# Designing a minibinder against bacterial dihydrofolate reductase

The target was bacterial dihydrofolate reductase: MKIILIAAMAKNRVIGRDNAIPWHIPGEQQRFKAITMGHTLIMGRKTFESIGRALPGRKTIIISRNIEYQAKGCLTATSLTEALALCPKEATIFIAGGGEIYRQALEMAEAIYLTVLDREVDGEVLFPEFDPEQLRKISAERVNGPEAYTFSVYQR

The starting minibinder was: QIEKKMKYYSKKIKKMRKAKSKKEKEKKAKELLTEIVLGLLKLEDLKDKIKIIKFVIEKIPKDFPSLKYRASQLLRVYLEDYAEEKKKQ

Co-folded model of the target and the binder:
Amino acid sequence: MKIILIAAMAKNRVIGRDNAIPWHIPGEQQRFKAITMGHTLIMGRKTFESIGRALPGRKTIIISRNIEYQAKGCLTATSLTEALALCPKEATIFIAGGGEIYRQALEMAEAIYLTVLDREVDGEVLFPEFDPEQLRKISAERVNGPEAYTFSVYQR
Amino acid sequence: QIEKKMKYYSKKIKKMRKAKSKKEKEKKAKELLTEIVLGLLKLEDLKDKIKIIKFVIEKIPKDFPSLKYRASQLLRVYLEDYAEEKKKQ
């Protein structure tokens, strides 16, 4: 079982707000698709509902404290522990947010795939801090454009 | 032994049946689900997981439909994983 956090954040670590992500990153959806295709996604209910549908070609597990929560084309769980029990032993698992799910999964993750914008954004939800010496940056790709960012891979 | 685990879960389900309110039933269902999930994660053998979860599903009372749904979801996934393992042999 291989656990990877995948996230996009502002320079000040903001990953979103309850009602919207206040930015658009050109090409990020294509990169996210390319990385996660054929694998498992675990995400919180709010993150899933902002996407609005099950993403094709990926096994999606949605975490909600509501034991009655269901979503078409997805598996549902009441905790990260229950979500992991729904994963095959040799699965590659991408944790796609929100902030609480990232915090819970950080210690068990072997990698972080992280897009960082060049700017600060107002918001109350933050990506958890991690020690970049314990999770080594093994690559970085700078992307210039209307919304400049750096895509980095950190690995234990 | 899986029979020891099945006996343990049977006793827990019996206590859960004493819950009367919807709120109390949901609390007991989540607590038992957590125990079952933790127990399943400690097992390596898919056949043992399948045997335990089938036993649990049969014992869950009708007035706990959300717990039965979650347990059935686990069973479906484990059956799919077991079938995939047999294809690789």

Every structure and outcome here reflects how a prediction model saw the interface, and none was measured in a lab.

## The helix faces over target I67 and E82

The first variant combined the binder replacements L33Y and R70Q, and the calculation strongly disfavored it. On helix 2, tyrosine lay against target E82 as the leucine had. On helix 4, glutamine kept a hydrogen bond to target T76 but lost the arginine's bonds to the backbone of target I67, Y69 and T76. Either replacement could have been responsible, and the starting sequence remained the working design.

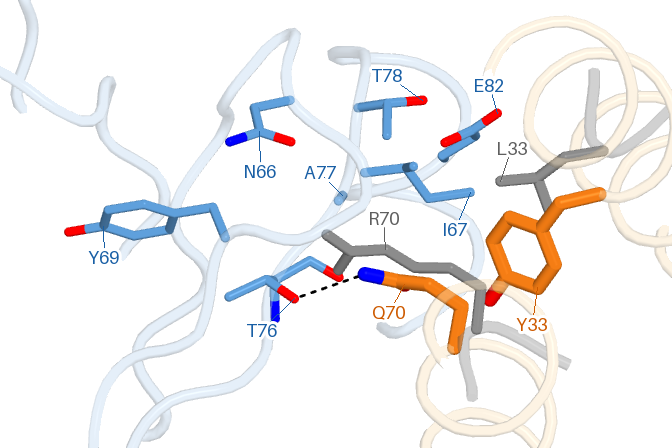
Binder replacements R70Q and L33Y near target I67, Y69, T76 and E82, with old side chains in gray, new ones in orange and target residues in blue. These views use one predicted model apiece and draw its polar contacts as dashes; a bond that most other predictions lack is treated as absent in the text.

K30W, on binder helix 2, was predicted to be very damaging. The lysine had rested against target I67 and hydrogen-bonded to the backbone of target R65, whereas the variant could not be placed with confidence. A rigid indole was probably a poor substitute for a slender chain with a polar tip.

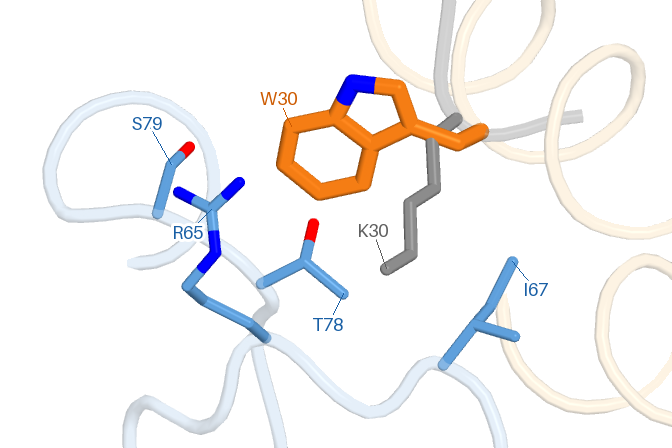
Binder K30W beside target R65, I67, T78 and S79.

With L33V and L41I together on binder helix 2, the modelled interaction got much weaker. The new side chains still met target E82 and A85, respectively. Elsewhere, binder R70 and Y78 lost their hydrogen bonds to the backbone of target Y69 and A85, although binder K22 gained a salt bridge to target E68. Beta-branched residues suit helices less well than leucine, so one or both may have shifted the binder's seating.

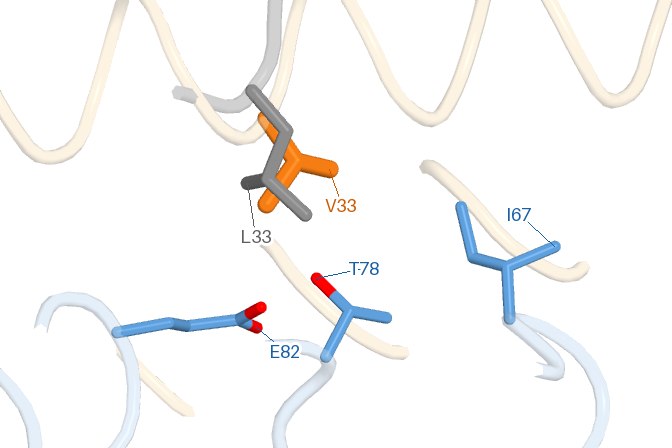
Binder L33V with target I67, T78 and E82.

The replacement L67M, on binder helix 4, was predicted to diminish binding. The leucine had made no lasting contact with the target, and methionine only grazed target I67, while binder L33 came away from target E82. These small differences did not clearly explain the result.

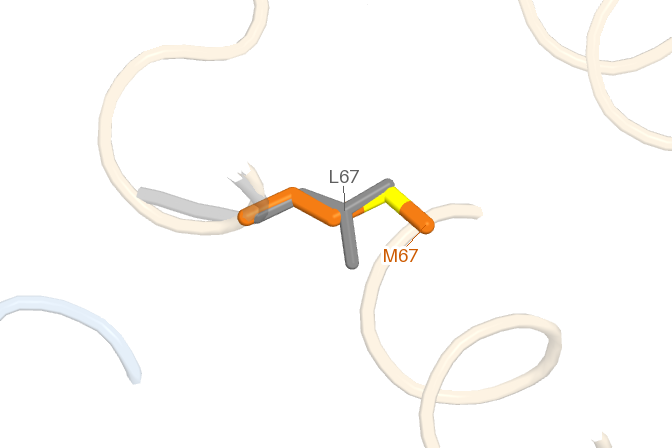
Binder L67M, with no target residue near enough to be drawn.

R70H, also on binder helix 4, was predicted to be helpful. Histidine preserved the packing against target I67 and T76 and the hydrogen bonds to their backbone, but gave up those to the backbone of target Y69 and the side chain of T76. Binder K30, Y78 and D81 lost contacts too, so the contacts alone did not account for the gain. Perhaps a compact ring was easier to hold in place than a flexible arginine. This variant became the working design.

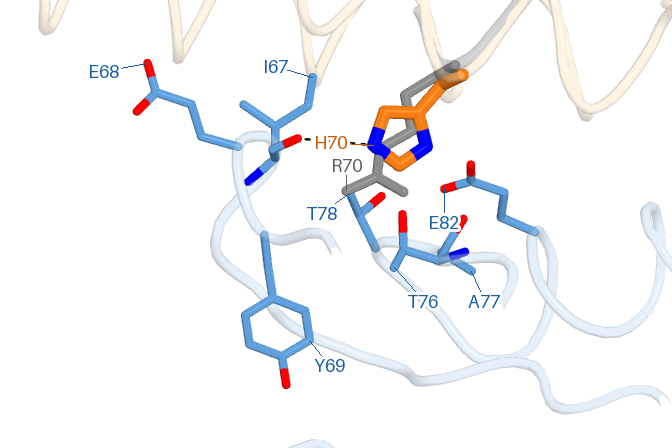
Binder R70H among target I67, Y69, T76 and E82.

## The edge at target L86, C87 and P88

Farther along binder helix 4, D81F was predicted to boost binding. The aspartate had only brushed target P88 and K89, whereas phenylalanine settled against target L86, C87 and P88, where a helix runs into a loop. This largely nonpolar patch probably suited a hydrophobic ring better than a carboxylate. Binder Y78 also recovered its hydrogen bond to the backbone of target A85, though binder H70 lost its bond to that of target T76. F81 joined H70 in the working design.

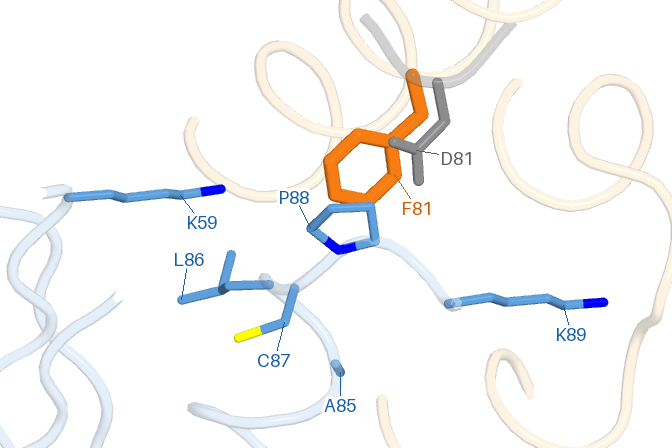
Binder D81F next to target L86, C87, P88 and K89.

Arginine at the same binder position, F81R, made the modelled interaction far weaker. It hydrogen-bonded to the backbone of target C87, but the ring's packing was gone, as was the bond from binder Y78 to target A85. With aspartate and arginine both faring worse than phenylalanine, the site appeared to prefer nonpolar cover to a charge of either sign.

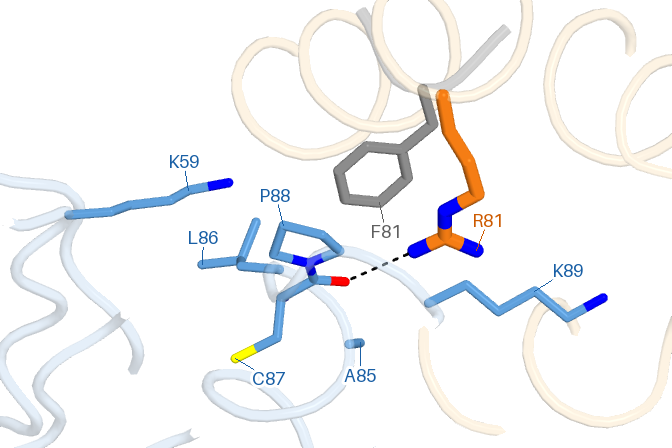
Binder F81R next to target L86, C87 and P88.

## Around the target's T81–L86 helix and neighboring strand

The calculation heavily disfavored V37D, on binder helix 2. Valine had sat against T81 and E82 of the target helix, and with aspartate there was no reliable arrangement of the complex. The likely cost was burying a negative charge right beside the acidic target E82.

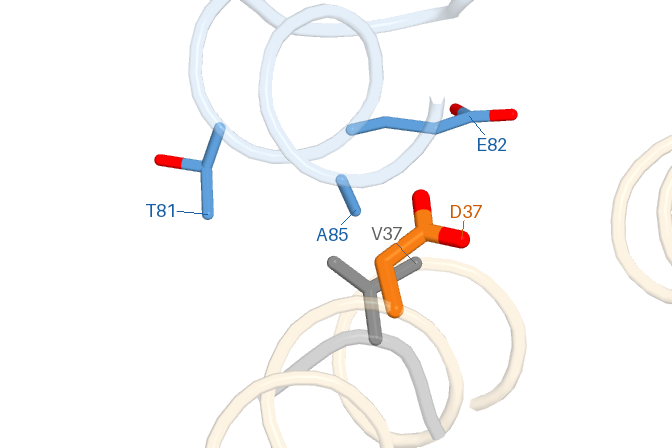
Binder V37D, overlaid on the working design's pose, near target T81, E82 and A85.

Q73N, on binder helix 4, was predicted to be harmless, though no improvement. The shorter amide still touched target L75 but no longer reached target L86 or the backbone of T76. New packing of binder H70 on target E82 and binder L74 on target A85 may have compensated. The working design kept its glutamine.

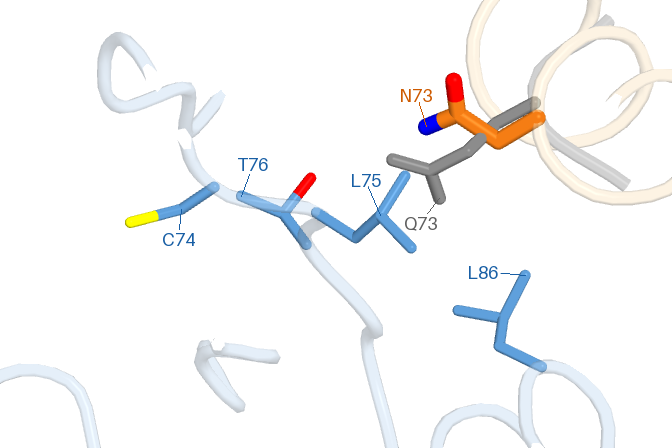
Binder Q73N beside target L75, T76 and L86.

The next variant carried L41D on binder helix 2 and was predicted to be very harmful. Leucine had covered target A85, and the model could not confidently position the aspartate variant. An alanine methyl group offers a carboxylate nothing in return for the water it must shed, which plausibly explained the penalty.

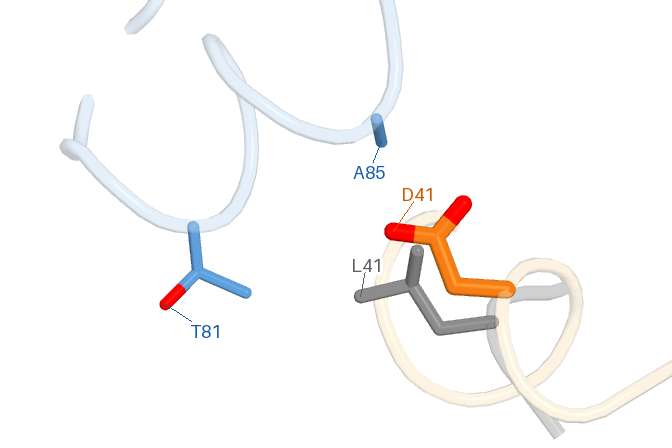
Binder L41D, overlaid on the working design's pose, with target T81 and A85.

L74K, on binder helix 4, sharply diminished predicted binding. The leucine's contact with target L86 gave way to a salt bridge with target E82, and packing was also lost between binder K30 and target I67, binder V37 and target T81, and binder H70 and target A77. The charge pair apparently could not repay the loss of close nonpolar fit.

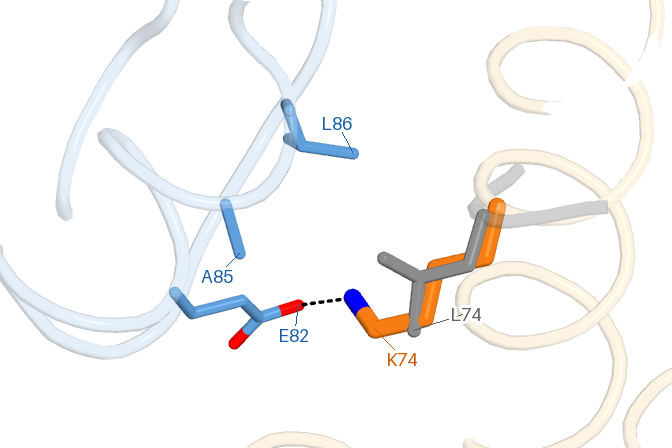
Binder L74K facing target E82, A85 and L86.

Back at binder position 81, F81V was predicted to be tolerated, with essentially no change. Valine retained only target P88 from the patch the ring had covered, while binder H70 and L74 picked up packing on target E82 and A85. This suggested that nonpolar character mattered more here than size or aromaticity. Phenylalanine stayed in the working design.

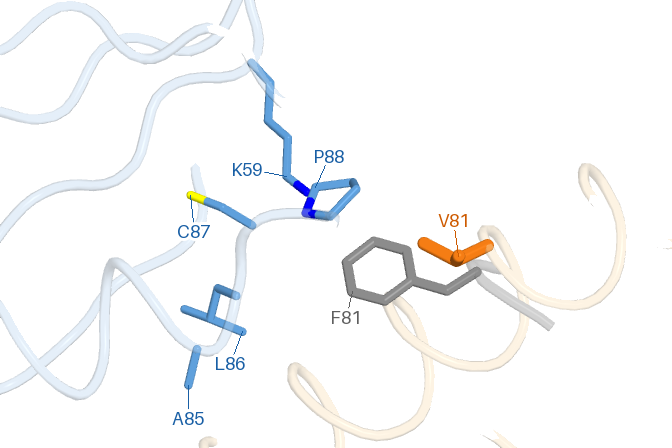
Binder F81V near target L86, C87 and P88.

Pairing H70Q with Q73L on binder helix 4 was predicted to be severely damaging. In the working design, histidine had packed against target I67, T76 and A77 and hydrogen-bonded to target E82 and the I67 backbone, while binder Q73 had bonded to the backbone of target T76. The variant gave no trustworthy pose. Leucine's side chain cannot make that last bond, but the tolerated asparagine had lacked it too. Glutamine at binder position 70 had now appeared in two disfavored variants, though never alone, so its share remained uncertain.

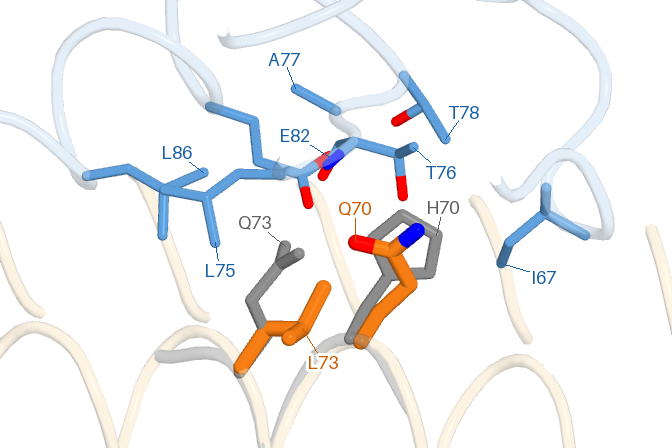
Binder H70Q and Q73L, overlaid on the working design's pose, with target I67, L75, T76, E82 and L86.

## The flanks at target Q70 and T81

The modelled interaction got stronger with T34E on binder helix 2 and Y69R on binder helix 4. The threonine had had no steady partner, whereas glutamate lay against target T81 and hydrogen-bonded to it and to target S79. These residues sit at the start of a helix, generally a good place for a negative charge. Arginine kept the tyrosine's packing on target Q70 and added hydrogen bonds to target T76 and the backbone of target I67 and Y69, groups that binder R70 had once engaged. Binder K30, V37 and L38 gained packing as well. Neither replacement could be credited separately, and both entered the working design.

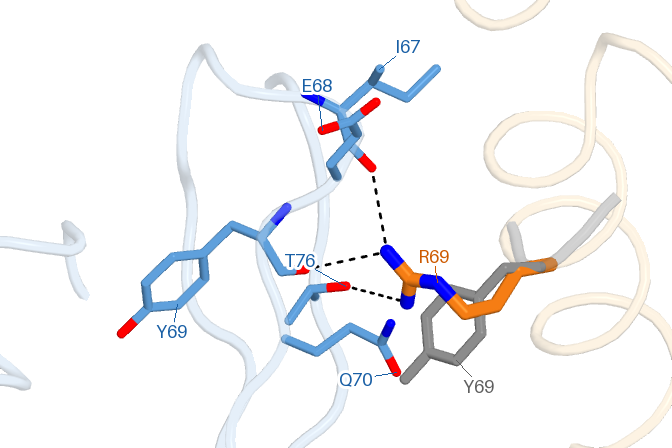
Binder Y69R alongside target I67, Y69, Q70 and T76.

L41W, on binder helix 2, was disfavored by the calculation. Leucine by then touched target T81, L84 and A85. Tryptophan held on to L84 and A85 but left T81, and binder E34 lost its hydrogen bonds to target S79 and T81. The bulky ring may have nudged this stretch of helix out of position.

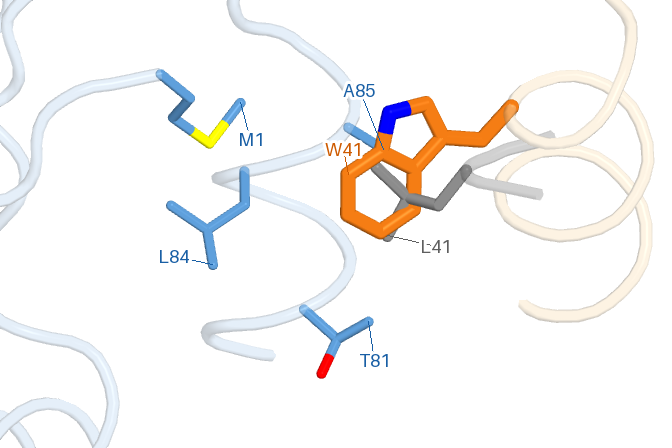
Binder L41W against target T81, L84 and A85.

## What the target surface asked for

The best design overall carried T34E, Y69R, R70H and D81F. The calculation favored it by a wide margin over the start, and its interface was predicted with confidence.

Its sequence was: QIEKKMKYYSKKIKKMRKAKSKKEKEKKAKELLEEIVLGLLKLEDLKDKIKIIKFVIEKIPKDFPSLKRHASQLLRVYLEFYAEEKKKQ

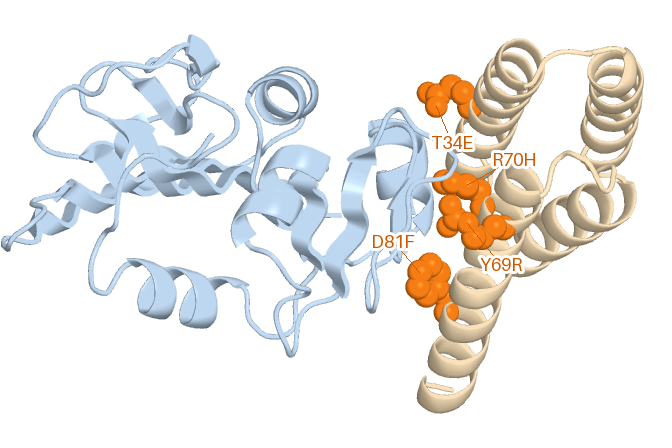
The whole final complex, with the target in pale blue, the binder in pale orange and the side chains that differ from the start as orange spheres.

The predictions favored a nonpolar center, with binder V37, L41, L74 and V77 covering the target helix from T81 to L86. Leucine was preferred to tryptophan at binder position 41. Beside target P88, binder position 81 did best with a hydrophobic residue, phenylalanine and valine serving about equally.

Around that center, the favored design used polar side chains that reached the target's backbone and hydroxyl groups. Binder K30, R69 and H70 held the loop around target I67, and binder E34, tested only together with R69, met target S79 and T81. Histidine was preferred to arginine at binder position 70, while position 73 accepted either glutamine or asparagine.

The predictions argued against aspartate at binder positions 37 and 41, lysine at 74, a charged residue at 81 and tryptophan at 30. They also disfavored methionine at 67 and the paired replacements involving position 33 or a glutamine at 70. Where a charged side chain gained a salt bridge or hydrogen bond at the expense of nonpolar packing, the calculation preferred the packing.